# A Nanobody on a Helix-and-Glycine Surface

A phenylalanine on a helix, close to a small glycine-rich loop, is the most distinctive feature of this site. It belongs to a DNA-binding MarR family transcriptional regulator from Alphaproteobacteria. The binder is a nanobody, a single antibody domain that touches its target mainly through three loops: CDR1, CDR2 and CDR3.

Target sequence: MNSPDPAPPLPDRRDSVGYLTNWAARLLAKAMDDRLGPLGLASGYLPVFFALAGGAEMTQRDLAKLAAIEQPTMAATLARMERDGLVTRRPSPHDGRSALVALSAQAMQRVPDVVAAVADINGRALAGLSANEAAALRNALRTVIGNLEPGADTDPA

Starting nanobody: QVQLVESGGGLVQAGDSLRLACAASGITVSRVAVGWFRQAPGKEREYIARISGPEGRTYYADSVKGRYTISRDNAKNTAYLQMNSLKPEDTANYYCAALRGGEGGGVYELYLYWGQGTQVTVSS

Co-folded model of the target and the binder:
Amino acid sequence: MNSPDPAPPLPDRRDSVGYLTNWAARLLAKAMDDRLGPLGLASGYLPVFFALAGGAEMTQRDLAKLAAIEQPTMAATLARMERDGLVTRRPSPHDGRSALVALSAQAMQRVPDVVAAVADINGRALAGLSANEAAALRNALRTVIGNLEPGADTDPA
Amino acid sequence: QVQLVESGGGLVQAGDSLRLACAASGITVSRVAVGWFRQAPGKEREYIARISGPEGRTYYADSVKGRYTISRDNAKNTAYLQMNSLKPEDTANYYCAALRGGEGGGVYELYLYWGQGTQVTVSS
């Protein structure tokens, strides 16, 4: 097992936008897992919940593309969700080799709790910020995402 | 902003029918999932019906399947829940809910809107 030499200490991580955003993301994910665990859910299920909670049905391929998740990872997530009774599948009318995925009734029962959990965690994360500061943070993050996403200049309007 | 207003609840006898309405403003009912939940005192909220998608795909919980019908009138921006063959066990506060998923490719935007609820009481 090979480990690279440890990187030298960062000069001042408090000023690095990339370091701070990655750190905040890890803390948000952990807080979300702690909040969802008692519900029998995981933060990794959220992209599927958000994609399908509005009644949409889509293939695993489309789900993975929409969530920006690699196909094997999405397959593993959906397998876990299916075992937990959270998704169902039916044959696609457009392609007999694929299945449409939907949230189960059990998962839909949990949607209000998922929405509440997300609101709670986001509220805690933004505590101490004014409404203007929270809006500015969201806008700044959208700008960063837009700068780094492939094809941002060709996004349909 | 977004508002959902339920109406049509009341006191009825077992075997009667009621029709609940959920009038929406600030969202378009044909573009979102509109559903009904109910909650009896001391019990957990129960998801009972949904209509969604441009084709109007429906879902019903086993407890109400065959007795309840969800529909929508897009011109009036209103969803309806027709409840037939009512039983005392159907007594609950009934809530309309609208769920809008992520738009523009985002998977972390989920908006849930609730009505105020309308009481349905079914006497034996």

The phenylalanine is the target's F50. Around it lie the target's A53, the loop G54 to E57, and helix residues including L66, A67, M108, P112 and V115. The structures and verdicts here are all computed by a prediction model; none is a laboratory measurement. Residues are numbered sequentially along each chain, not by an antibody scheme.

## CDR3 against the target's helices

### Trial 1

Problem: V107 sits in the binder's CDR3. What does V107M do to the starting design, which is the first current lead?

Solution: V107M is predicted to be strongly damaging, so the lead stays as it was. The binder's V107 packs against the target's L66 and A67. With M107, the model no longer places the complex with confidence. A plausible reason is size: methionine is longer than valine and may not fit here.

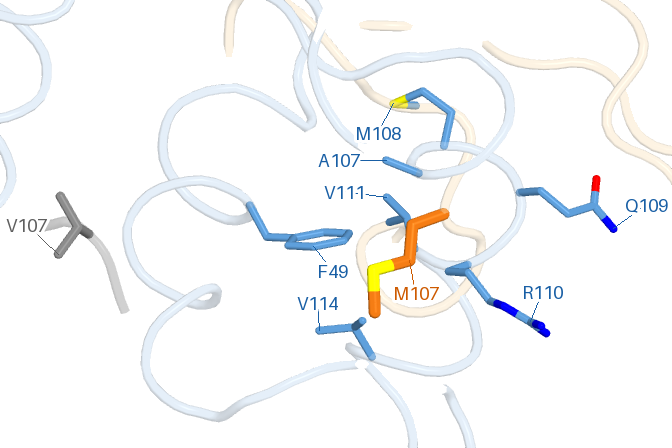
V107M laid onto the earlier design's pose, near the target's M108, R110 and V111; the old side chain is gray, the new one orange and the target's residues blue. Throughout, dashed lines are the polar contacts of just the one model drawn; the discussion ignores those that don't recur across predictions.

### Trial 2

Problem: Two CDR3 positions change together, L99I and G101S. How does the pair compare with the current lead?

Solution: The pair is predicted to improve binding, and both swaps are carried forward. L99 touches the target's A53 and V111, while I99 keeps only A53. G101 has no steady contact, but the S101 side chain hydrogen-bonds to the backbone of the target's F50 and G54. Nearby, the binder's A33 gains a backbone-to-backbone hydrogen bond with G54. The contacts do not show which swap matters more.

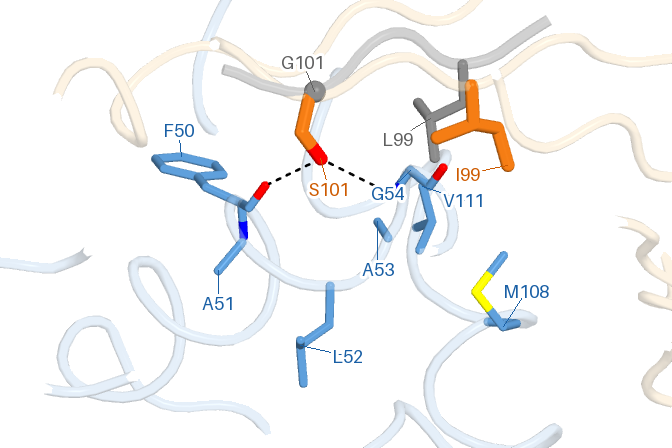
L99I and G101S beside the target's F50, A53, G54 and V111.

### Trial 3

Problem: R100 and S101 are neighbors in CDR3. What follows from R100Y with S101Q?

Solution: The swaps are predicted to be tolerated, with no clear change, and the current lead stays. R100 only grazes the target's G54, and Y100 has no steady contact. Q101 loses the serine's hydrogen bonds and lightly touches F50 and A51. The binder's A33 also loses its backbone bond to G54, while V107 gains packing on F50. These gains and losses do not explain the near-tie on their own.

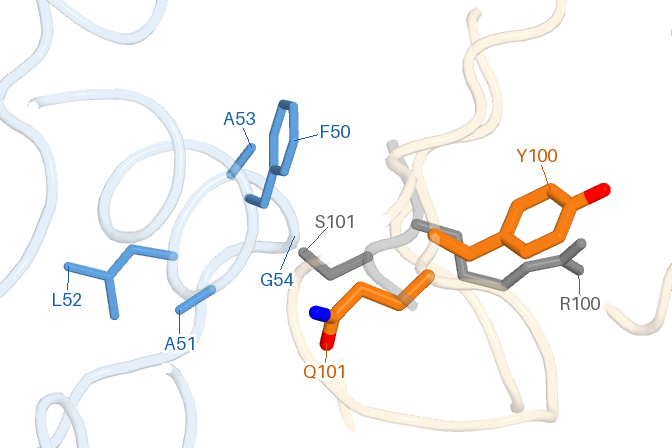
R100Y and S101Q near the target's F50, A51, A53 and G54.

### Trial 4

Problem: What if CDR3 takes I99N and G105D together?

Solution: Computed binding goes down sharply, and the current lead is kept. I99 rests on the target's A53, and G105 makes slight contact with L66. Neither replacement comes with a confidently modelled complex. Polar asparagine probably suits the nonpolar contact at A53 poorly, though the pairing leaves the blame unassigned.

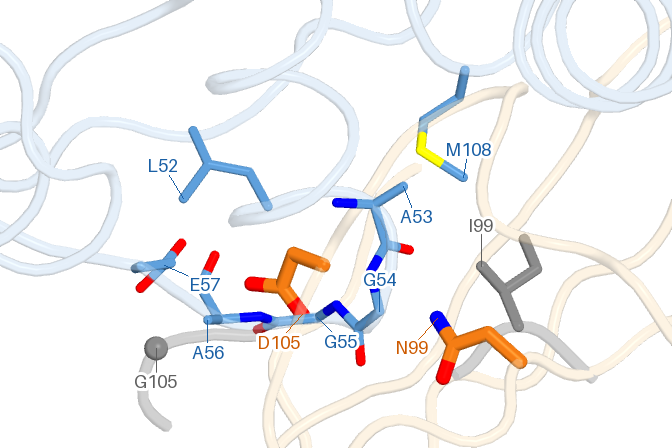
I99N and G105D laid onto the earlier design's pose, near the target's A53, G54 and M108.

## CDR1, CDR2 and the glycine loop

### Trial 5

Problem: V32S in CDR1 joins S101I and G105M in CDR3. Where does this leave the current lead?

Solution: The trio is predicted to impair binding, so the lead is unchanged. V32's light contact with the target's G54 disappears in S32. I101 cannot make the serine's side-chain hydrogen bonds and only grazes F50 and A51. M105 trades slight contact with L66 for slight contact with R142. The binder's A33 loses its backbone bond to G54 as well. No single swap can be held responsible.

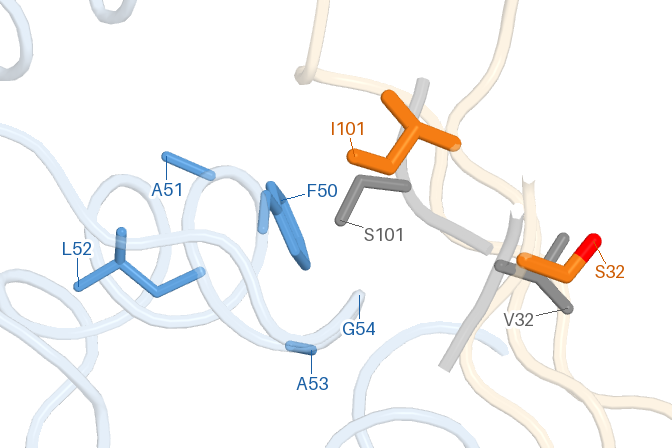
V32S and S101I near the target's F50, A51, A53 and G54.

### Trial 6

Problem: R57 lies in CDR2 and G104 in CDR3. What does R57K with G104L do?

Solution: The pair is predicted to be harmless, roughly level with the current lead, which stays. The binder's R57 forms a salt bridge with the target's E57 while also lying against R90, a like charge. K57 remains near R90 but loses the salt bridge. L104 gains packing on R142, whereas the binder's R45 and Y47 lose their backbone hydrogen bonds to Q109. The new packing may offset some of these losses.

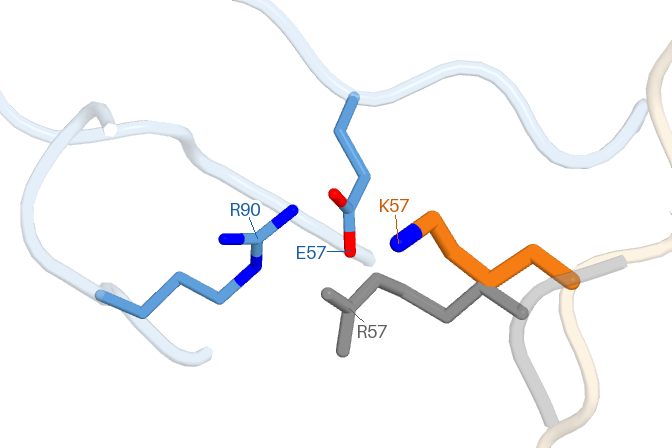
R57K between the target's E57 and R90.

### Trial 7

Problem: Three CDR3 swaps arrive at once: R100I, V107R and Y108F. How does the complex respond?

Solution: They are predicted to destabilize the complex severely, and the current lead stands. R100 grazes the target's G54, V107 packs on L66 and A67, and Y108 lightly touches F50 and A67. With all three replaced, the model gives no dependable placement. Arginine's bulk and charge at 107 are a likely problem beside L66 and A67, but this trial cannot isolate them.

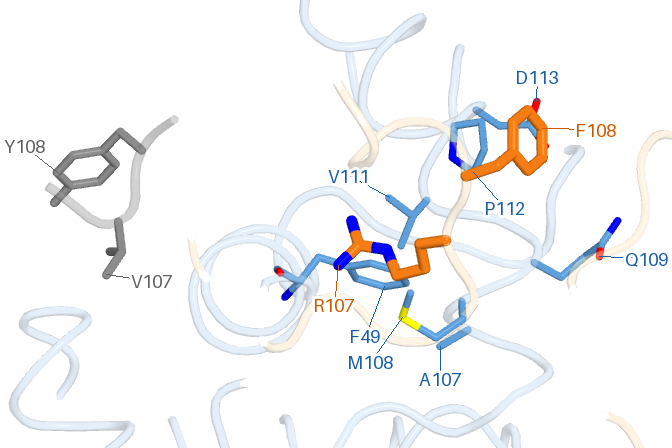
V107R and Y108F laid onto the earlier design's pose, near the target's F49, M108, V111 and P112.

### Trial 8

Problem: Y59 sits in CDR2 and L112 near the end of CDR3. What comes of Y59I and L112R?

Solution: The combination is predicted to be very harmful, and the current lead is retained. Y59 hydrogen-bonds to the target's E57, which isoleucine's side chain cannot do. L112 packs on P112 and V115, a nonpolar patch where arginine brings a charge. The complex is no longer modelled with confidence, and the two effects cannot be separated.

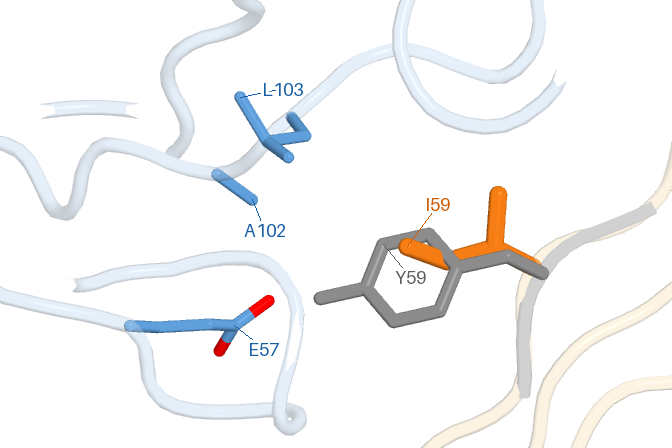
Y59I laid onto the earlier design's pose, near the target's E57, A102 and L103.

### Trial 9

Problem: What does S101P do by itself in CDR3?

Solution: Computed binding neither rises nor falls clearly, so the current lead remains. S101's hydrogen bonds to the backbone of the target's F50 and G54 vanish, and P101 has no steady contact. The binder's R50 moves its packing from M108 to G55, and Y59 gains packing on A105. Those new contacts may make up for what is lost.

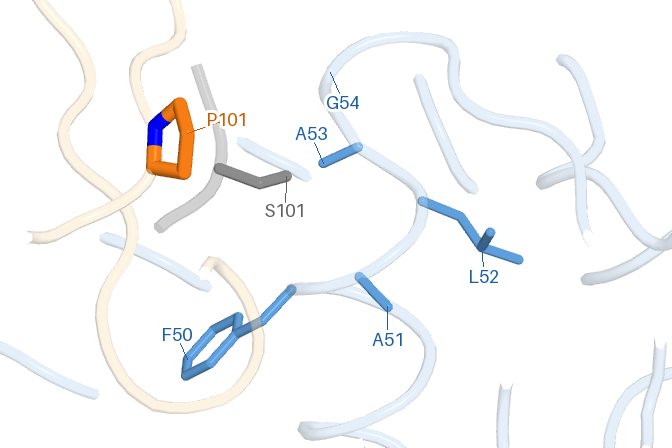
S101P near the target's F50, A51, A53 and G54.

### Trial 10

Problem: S52L in CDR2 is combined with I99Q and R100S in CDR3. How does the set fare?

Solution: It is predicted to be severely damaging, and the current lead is not replaced. S52 packs on the target's G55, I99 on A53, and R100 merely grazes G54. None of the replacements has a reliable modelled position. Glutamine's polar side chain is a doubtful match for A53, although S52L and R100S may also contribute.

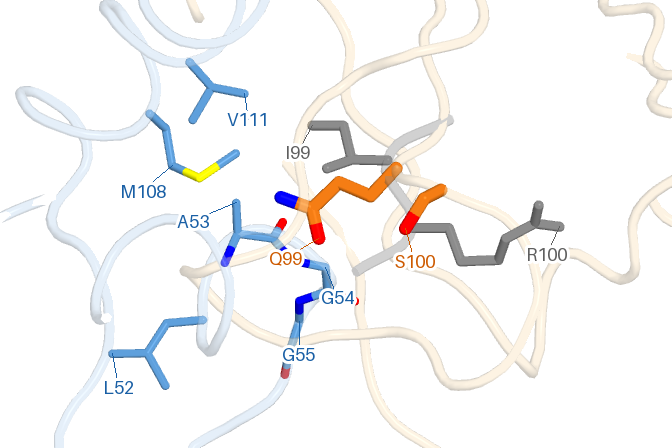
I99Q and R100S laid onto the earlier design's pose, near the target's A53, G54 and V111.

### Trial 11

Problem: A33 is in CDR1, facing the target's glycine loop. What does A33T do?

Solution: A33T is predicted to be highly advantageous, and it becomes part of the current lead. A33 already packs on the target's G54. T33 keeps that packing, and its side chain adds a hydrogen bond to the backbone of A53. The binder's R50 side chain also gains one to the backbone of L103. As the only swap, A33T earns the credit; its added hydroxyl is the likely reason.

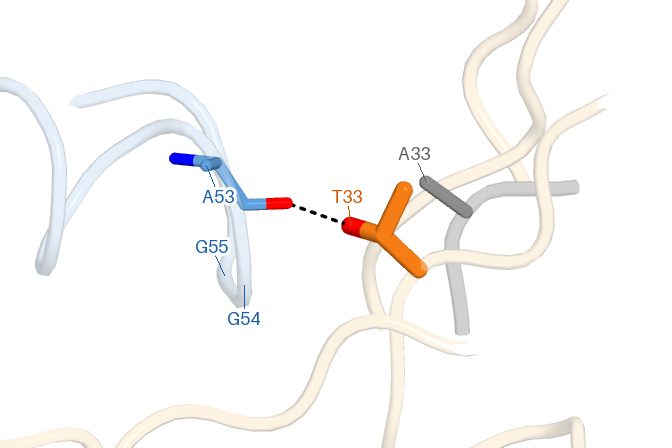
A33T beside the target's A53, G54 and G55.

## The CDR3 core and its surroundings

### Trial 12

Problem: What happens when I99Y alone is made in CDR3?

Solution: I99Y is predicted to destabilize the complex greatly, so the current lead holds. I99 packs on the target's A53, whereas Y99 packs on M108 and V111 instead. The larger aromatic ring probably fits poorly, even though it finds nonpolar neighbors. The binder's Y59 also loses its packing on A102.

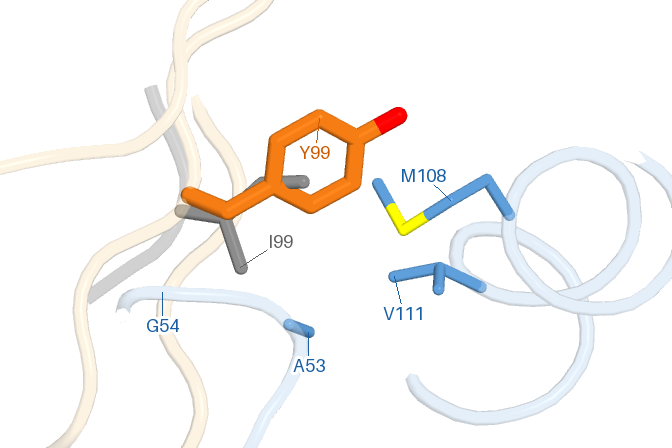
I99Y near the target's A53, G54, M108 and V111.

### Trial 13

Problem: S52A in CDR2 accompanies R100K and Y111K in CDR3. Is the current lead better or worse for it?

Solution: Computed binding goes up, and all three swaps are carried forward. Their direct contacts hardly change: position 52 still grazes the target's G55, position 100 still grazes G54, and position 111 has no steady contact before or after. Elsewhere, I99 gains packing on G54, while V107 loses packing on P47 and A67. The contacts do not explain the gain or assign it to one swap.

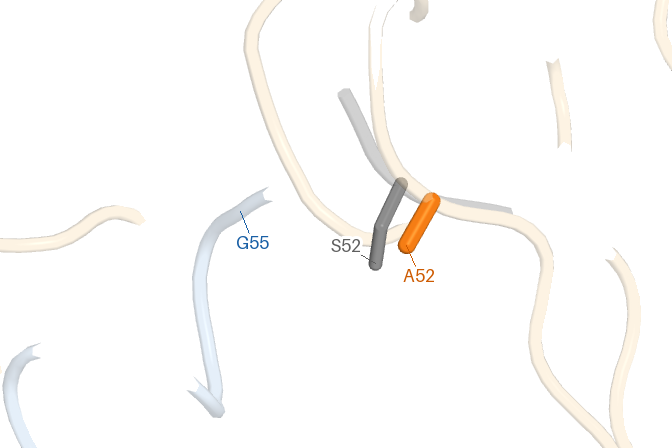
S52A beside the target's G55.

### Trial 14

Problem: What does S101A change in CDR3?

Solution: S101A is predicted to be tolerated, with no clear difference from the current lead, which stays. S101's side chain hydrogen-bonds to the backbone of the target's F50. A101 cannot, and it only lightly touches F50 and G54. That bond therefore appears to add little to the prediction.

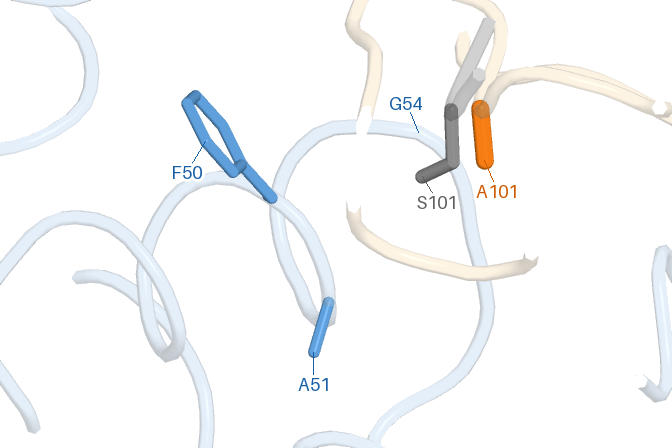
S101A near the target's F50, A51 and G54.

### Trial 15

Problem: E109D and L112I are both conservative CDR3 swaps. How do they compare with the current lead?

Solution: Together they are predicted to be harmless, making no clear difference, and the lead is kept. E109 barely reaches the target's F50, and D109 has no steady contact. I112 keeps L112's packing on P112 and V115 and adds V111. Preserving a nonpolar side chain there may explain the tolerance.

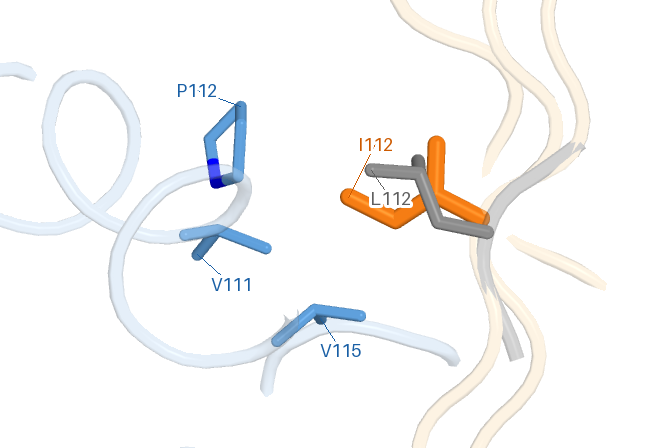
L112I packed near the target's V111, P112 and V115.

### Trial 16

Problem: R50M and G53L in CDR2 are joined by E103F in CDR3. What is the result?

Solution: The set is predicted to be extremely harmful, and the current lead is unchanged. R50's side chain hydrogen-bonds to the backbone of the target's L103 and packs on M108; M50 keeps only the packing. L53 lightly touches G54, and F103 gains packing on L66 and A67. However, the whole pose shifts, and T33 loses its hydrogen bonds to A53, G54 and G55. The swaps cannot be judged separately.

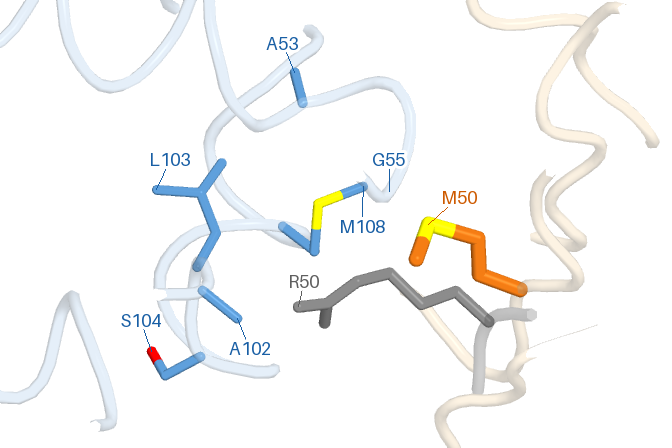
R50M near the target's A102, L103, S104 and M108.

## The complete interface

The overall best is the lead from trial 13, carrying A33T, S52A, L99I, R100K, G101S and Y111K. It is predicted to bind far better than the starting design.

Final nanobody: QVQLVESGGGLVQAGDSLRLACAASGITVSRVTVGWFRQAPGKEREYIARIAGPEGRTYYADSVKGRYTISRDNAKNTAYLQMNSLKPEDTANYYCAAIKSGEGGGVYELKLYWGQGTQVTVSS

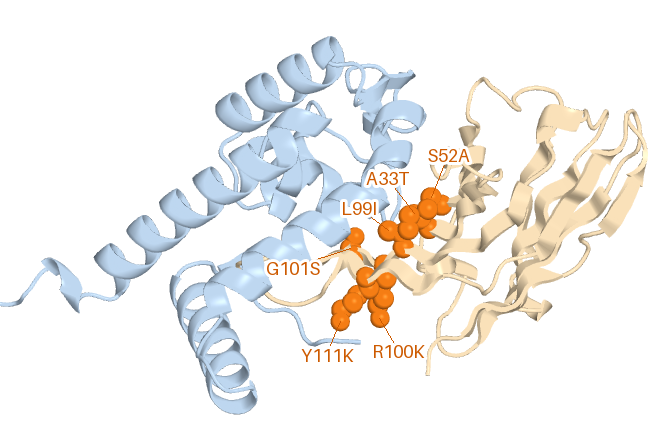
The whole final complex, with the target pale blue, the binder pale orange, and the side chains that differ from the start shown as orange spheres.

## What this target wants from a binder

The predictions favor a small side chain with a hydroxyl at binder position 33, where threonine meets the target's A53 and G54. This is the clearest lesson, because A33T was tried alone.

At 99, they favor a compact aliphatic residue against A53. Tyrosine fails alone, and asparagine and glutamine appear only in failing combinations. Whether isoleucine beats leucine is unsettled. At 107, valine is favored: methionine fails alone, and arginine fails in company. At 112, leucine or isoleucine suits the target's P112 and V115, while arginine is suspect.

In CDR2, the evidence is less direct. R50 and Y59 make polar contacts worth keeping, but their replacements were tested only in failing groups. The salt bridge from the binder's R57 to the target's E57 looks useful but not essential, since lysine was tolerated alongside G104L.

Position 101 is forgiving: alanine and proline each make no clear difference, so its hydrogen bond is not a proven driver. Framework residues F37, R45, Y47 and W114 also touch the target, but were never varied. Above all, the predictions advise against bulk at 99 or 107, and against placing charge on the nonpolar helix surface.